The target was a DUF3006 domain-containing protein from Clostridia.

Target sequence: MKSIDRFEGDIAIIDDDGKLYGMRRDMLPSDAAEGDIIAADEHGNITIQKEATDAWRLSLRQRLMLLSDESKRD

Starting nanobody, numbered sequentially along its chain: QVQLQESGGGLVQAGGSLRLSCAASGNISGISVTGWYRQAPGKEREFVAGIEHHFTLYADSVKGRFTISRDNAKNTVYLQMNSLKPEDTAVYYCAALDSVTGPSYWGQGTQVTVSS

Predicted starting complex, target first:
Amino acid sequence: MKSIDRFEGDIAIIDDDGKLYGMRRDMLPSDAAEGDIIAADEHGNITIQKEATDAWRLSLRQRLMLLSDESKRD
Amino acid sequence: QVQLQESGGGLVQAGGSLRLSCAASGNISGISVTGWYRQAPGKEREFVAGIEHHFTLYADSVKGRFTISRDNAKNTVYLQMNSLKPEDTAVYYCAALDSVTGPSYWGQGTQVTVSS
């Protein structure tokens, strides 16, 4: 899974499962933001995976809330 | 089996800052989710912040003031708490979820006291 770690001027730092590398910022959609999941489509264009980003964030929320519910039984 | 150890709690004036640490040891290869929770006297334990990879989540009450982060080299998750308020006073617990096997692990808690 690839995500945008941060921007440094004209370079986007990409996190690929903990391995960082640089990519030109203009290779990304203009609305790309730090934390967005990215992927290449069938034509090699870099796209923001908004649904995957939202789904992962929702999954994380659900798992963290399950931990909260377990703590109430103490 | 995973051991979590919190540190960094203490007494601080309102508006001040603290950084909590949650150091993980043991069989941590399946641990992907770490969260911070807090419990004030007479209240239920509540979620504060959580992290998995680059994804972070914050309770609305701390958003913009607290920052969760991870140092993979030290297997440690941090909670940077800024602009502290008296209502942030609580025992803070870290918790981790083994996403492969399913058990959860909890630290012993660290006291944070914010005086006005």

Every structure and binding effect described here was computed, and none was measured.

## Variant 1

We began with H53N + F55V + A95L. In the binder's CDR2, His53 grazed the target's Met1, Asp15 and Gly18, while Phe55 packed against its Ile37, Thr53 and Trp56. Ala95, in CDR3, brushed target Leu67. The substitutions reduced predicted affinity. No reliable pose emerged to explain why, and the starting design remained our template.

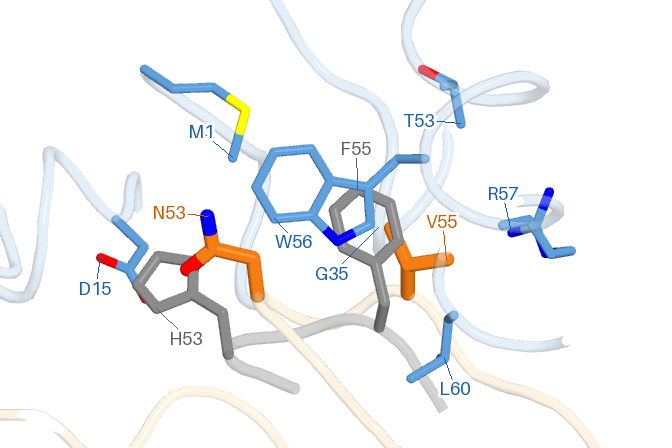
F55V and H53N near target Asp15, Thr53 and Trp56, with old side chains gray, new ones orange and target residues blue. In every panel, a dashed line is a polar contact in that particular model; a bond that most other predictions lack is treated as absent in the text.

## Variant 2

Next came E52H + F55W + S104W. Binder Glu52 hydrogen-bonded to target Trp56, packed against Trp56 and Leu60, and formed a salt bridge with Arg63. Phe55 leaned on the same tryptophan, and Ser104 in CDR3 hydrogen-bonded to target Glu70. Compared with the template, this variant was predicted to bind more weakly. Its pose was uncertain, though losing the salt bridge may have contributed.

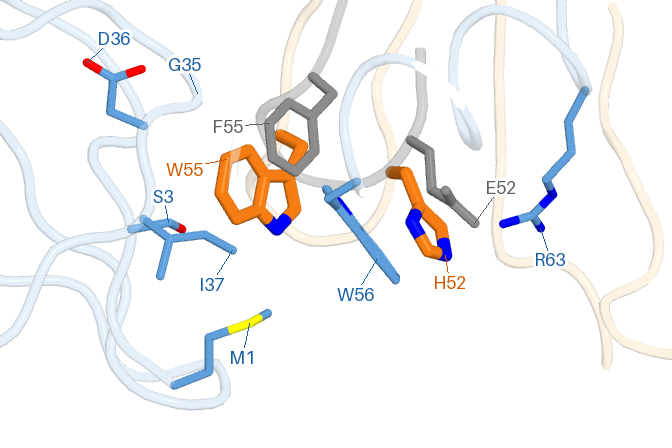
F55W and E52H near target Ile37, Trp56 and Arg63.

## Variant 3

H53K + F55L + P103R revisited the binder's loosely engaged His53 and well-packed Phe55, along with Pro103, which had no steady contact. Predicted affinity went up, and this became the template. Lys53 now packed against target Trp56, and Leu55 against the helix at Trp56, Arg57 and Leu60, while Arg103 found no lasting partner. Better packing around the tryptophan was a plausible reason, though no substitution was tested alone.

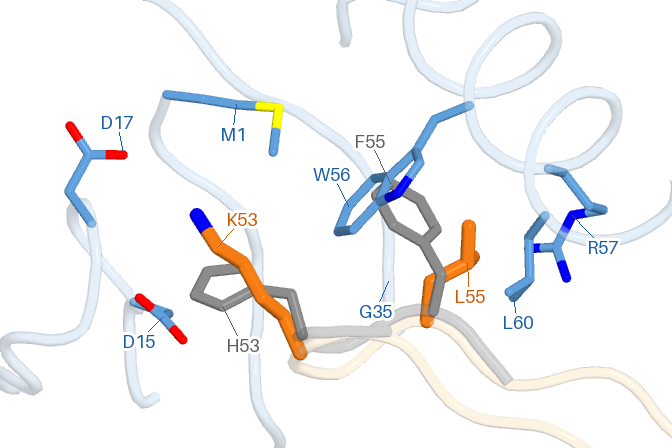
F55L and H53K near target Asp15, Trp56, Arg57 and Leu60.

## Variant 4

G50I + L55I + L57P changed three CDR2 residues. Gly50 skimmed target Leu64, Leu55 sat on the helix, and Leu57 packed against target Leu60, Arg61 and Leu64. Once these were in the sequence, predicted affinity was far lower, with no dependable pose. Bulk at position 50 could have crowded the interface, or proline could have distorted the backbone.

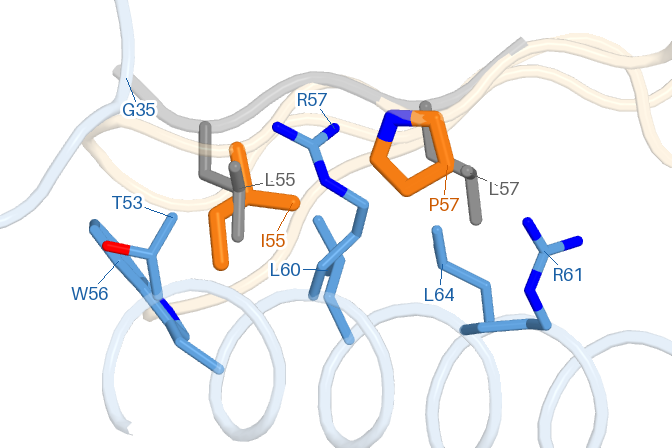
L55I and L57P, laid onto the earlier design's pose, near target Trp56, Leu60, Arg61 and Leu64.

## Variant 5

Y58L replaced a CDR2 tyrosine that made no steady target contact. With it, predicted affinity stayed about where it was, and we kept the template. Leucine made no lasting contact either, suggesting that this side chain mattered little to the interface.

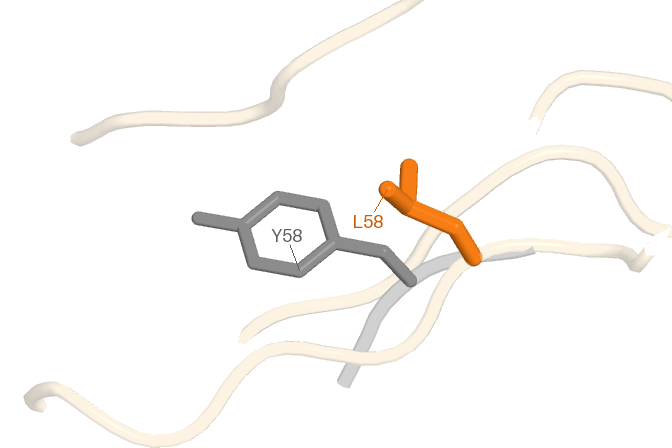
Y58L, with no target residue close enough to be drawn.

## Variant 6

L55A shortened the binder leucine lying against target Trp56, Arg57 and Leu60. What it did, basically, was reduce predicted binding. The pose was unresolved, but a lone methyl group probably could not cover the surface that leucine had.

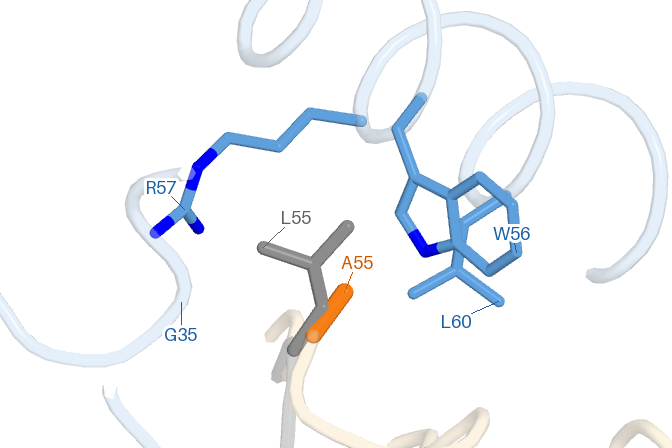
L55A near target Gly35, Trp56, Arg57 and Leu60.

## Variant 7

S32L + I51T + L55A combined that truncation with changes to Ser32 in CDR1 and Ile51 in CDR2, which lightly touched target Arg63 and Leu60, respectively. The substitutions sharply reduced predicted affinity and left no trustworthy pose. Since the drop exceeded that of L55A alone, one or both additions probably carried a further cost.

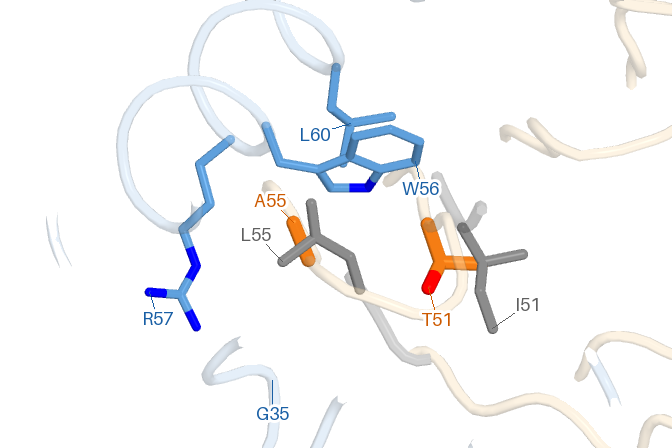
L55A and I51T near target Trp56, Arg57 and Leu60.

## Variant 8

In G35I + L97N + S104E, the binder's Gly35 had grazed target Leu64, Leu97 had packed against target Arg63 and Leu67, and Ser104 had bonded to target Glu70. Against the template, the variant was predicted to lose much of its affinity. It could not be placed confidently. Crowding, lost hydrophobic packing and repulsion between glutamates were all possible causes.

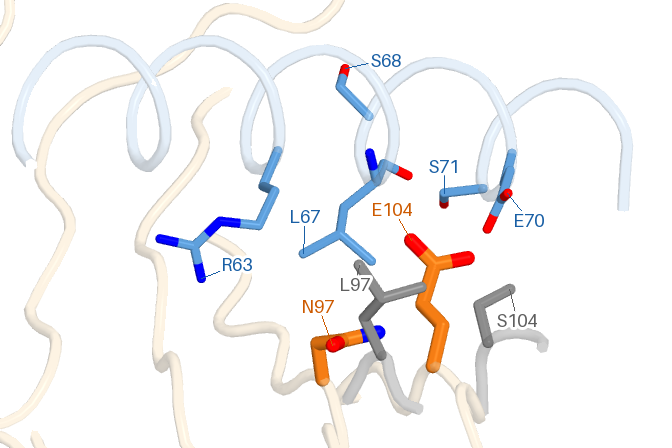
S104E and L97N near target Arg63, Leu67 and Glu70.

## Variant 9

H54G removed a CDR2 side chain that packed against Asp5 and Asp15 on the target's strands. Predicted affinity went up substantially, giving us a new template. Gly54 formed a backbone-to-backbone hydrogen bond with Gly35 in a target loop, and binder Leu55 gained packing against that same residue. Glycine, small and flexible, probably let the two backbones approach each other.

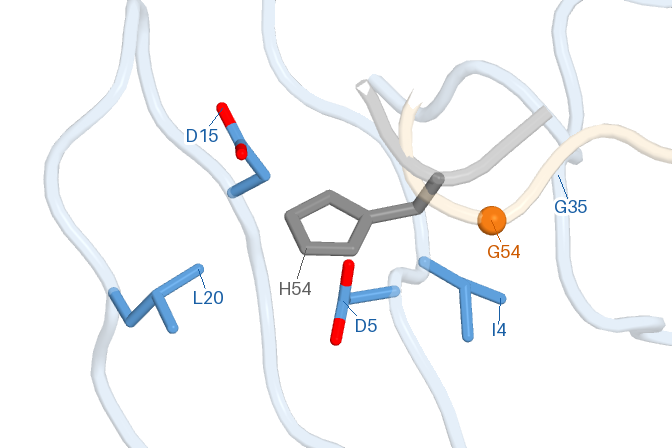
H54G near target Asp5, Asp15 and Gly35.

## Variant 10

G50E put a charged side chain where the binder's glycine had just reached target Leu64. Once it was in place, predicted affinity was much lower, and the pose was uncertain. There was probably little room beside that leucine, and little to compensate a buried charge.

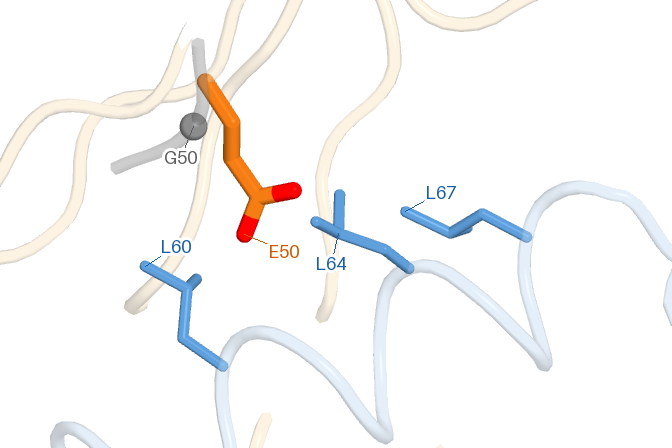
G50E near target Leu60, Leu64 and Leu67.

## Variant 11

S32W + E52S + L55S altered the binder's Ser32, at the edge of target Arg63, along with Glu52 and Leu55, both resting on target Trp56 and Leu60. With these changes, predicted affinity fell steeply.

Trp32 packed against target Trp56 and Arg63, and Ser55 hydrogen-bonded to the target's Gly35 backbone. However, Ser52 retained only the Leu60 contact, and binder Lys53 lost a salt bridge that it made with target Asp15 in the template. The new contacts apparently could not replace two salt bridges and the leucine's packing.

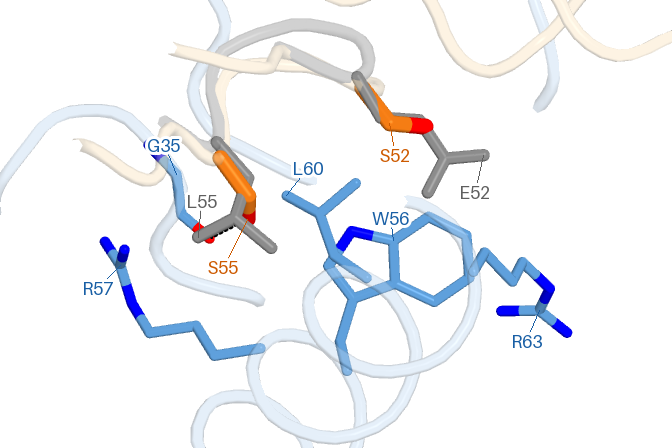
L55S and E52S near target Gly35, Trp56, Leu60 and Arg63.

## Variant 12

Then came L57T + Y58M + S104G. Binder Leu57 packed against target Arg57, Leu60, Arg61 and Leu64, Tyr58 had no steady partner, and Ser104 bonded to target Glu70. What the trio did was boost predicted binding, and it became the template.

Thr57 kept the Leu60 and Arg61 packing and added a hydrogen bond to that arginine, while Met58 and Gly104 only brushed the target. Elsewhere, binder Arg45 traded packing for a hydrogen bond with target Ser71, and Ala95 and Trp106 gained packing on target Leu67 and Ser68, respectively. The gain may have been spread along the helix, and the Glu70 bond appeared dispensable.

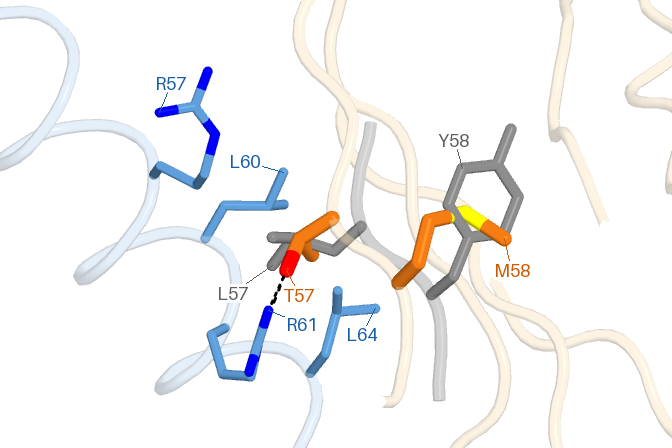
L57T and Y58M near target Arg57, Leu60, Arg61 and Leu64.

## Variant 13

G54N restored a side chain where the binder's backbone bonded to target Gly35. The substitution greatly reduced predicted affinity. Asn54 packed against and hydrogen-bonded to target Asp5, but the backbone bond vanished, as did binder Lys53's packing on target Asp15. As with histidine, reaching an aspartate seemed a poor exchange for close backbone contact.

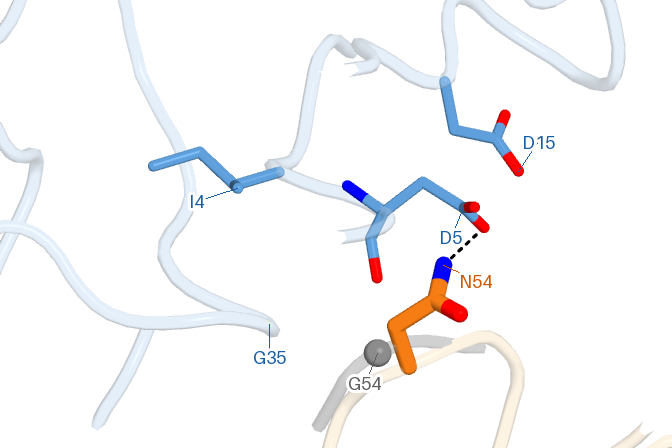
G54N near target Asp5, Asp15 and Gly35.

## Variant 14

E52D + K53R + G54R changed three neighbouring binder residues, which had engaged target Arg63, Asp15 and Gly35, respectively. Relative to the template, binding was predicted to be far weaker, with no convincing pose. Charges were conserved at 52 and 53, so altered reach may have mattered, but losing glycine at 54 could have sufficed.

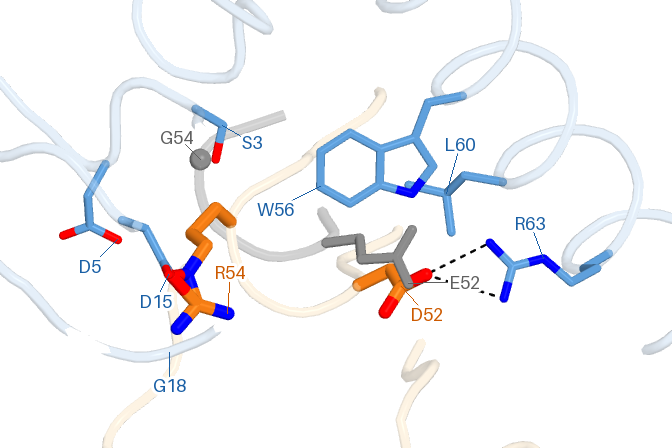
G54R and E52D near target Asp5, Asp15, Trp56 and Arg63.

## Variant 15

G50L offered a hydrophobic side chain where the binder's glycine skimmed target Leu60 and Leu64. Predicted affinity went down sharply, and no reliable pose was found. Taken with the glutamate and the isoleucine-containing variant, this pointed to a shortage of space, whatever the chemistry.

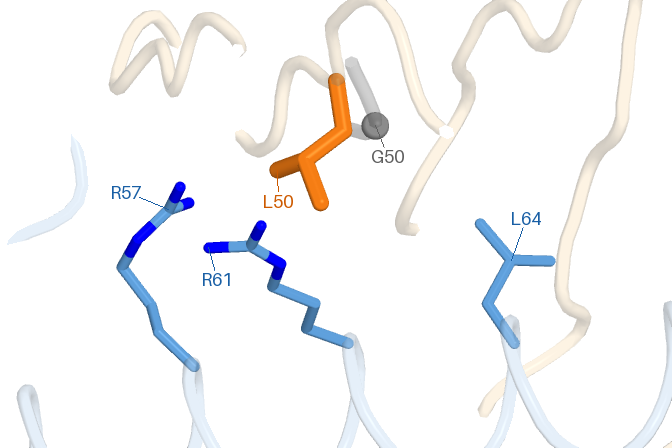
G50L near target Arg57, Arg61 and Leu64.

## Variant 16

T34I + G35A + G54A changed two CDR1 residues that grazed target Leu64, plus the CDR2 glycine bonded to the target's loop. Once these were introduced, predicted affinity was lower. Ile34 had no steady contact, Ala35 packed on target Leu64, and Ala54 met target Asp5 and Glu34 but lost the backbone bond. Binder Leu55 also lost contact with target Leu60. Even a methyl at 54 may have been too much, although it was not tested alone.

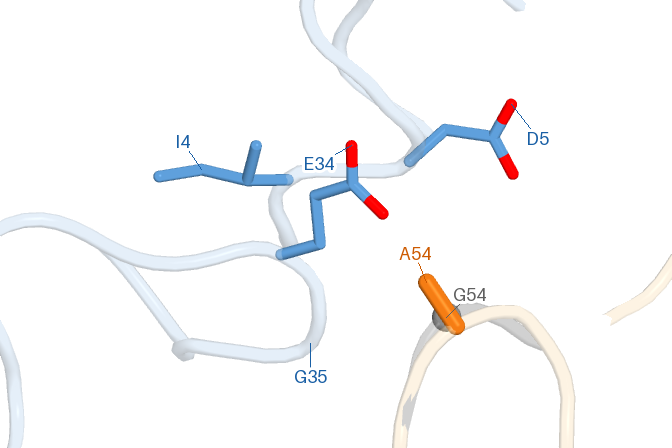
G54A near target Asp5, Glu34 and Gly35.

## Variant 17

In E52G + T57I + A96L, binder Glu52 had bonded to target Trp56 and Arg63, Thr57 had bonded to target Arg61, and Ala96 in CDR3 had brushed target Leu67. With these substitutions, predicted affinity fell a long way. Gly52 and Leu96 made no steady contacts, while Ile57 packed on Arg61 without a hydrogen bond. The missing polar interactions were a likely cause, though packing on target Asp15, Leu67 and Ser68 also diminished.

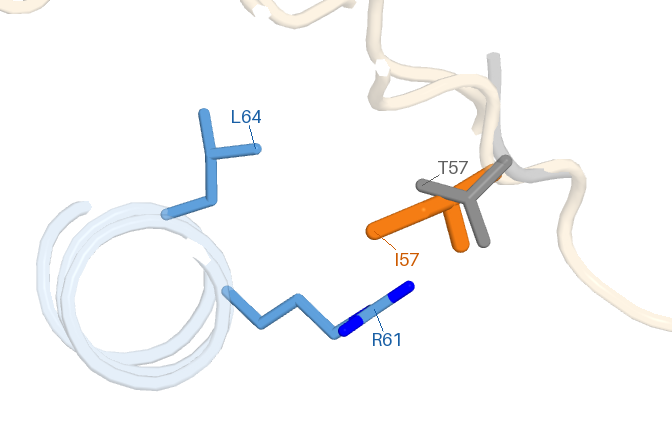
T57I near target Arg61 and Leu64, with the old binder laid onto the new pose.

## What the predictions favored

The best design was variant 12, carrying H53K + H54G + F55L + L57T + Y58M + P103R + S104G. It had a confidently modelled interface and was predicted to bind far better than the starting nanobody.

Final sequence: QVQLQESGGGLVQAGGSLRLSCAASGNISGISVTGWYRQAPGKEREFVAGIEKGLTTMADSVKGRFTISRDNAKNTVYLQMNSLKPEDTAVYYCAALDSVTGRGYWGQGTQVTVSS

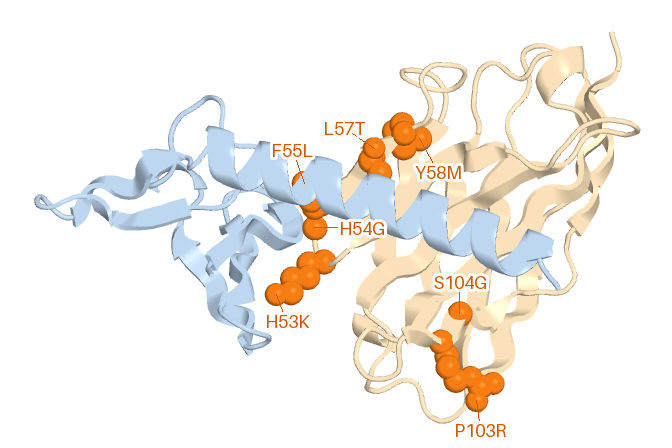
The whole final complex, with the target pale blue, the binder pale orange and side chains that differ from the start as orange spheres.

The predictions favored a binder that lay closely along the target's helix. Binder Val33, Phe47, Ala95 and Trp106 covered the hydrophobic stretch formed by target Leu60, Leu64, Met65 and Leu67. Framework residues Tyr37, Arg45 and Glu44 added polar links to the target's Leu64 backbone, Ser71 and Lys72, respectively.

In CDR2, the favored pattern was glutamate at 52 for target Trp56 and Arg63, lysine at 53 for Asp15, leucine at 55 for helix packing, and threonine at 57 for Arg61, although the evidence for 52, 53 and 57 came from combined substitutions. The clearest preference was for glycine at binder positions 50 and 54. The models argued against adding bulk at either, shrinking Leu55, or giving up the backbone bond to target Gly35 for a side-chain contact.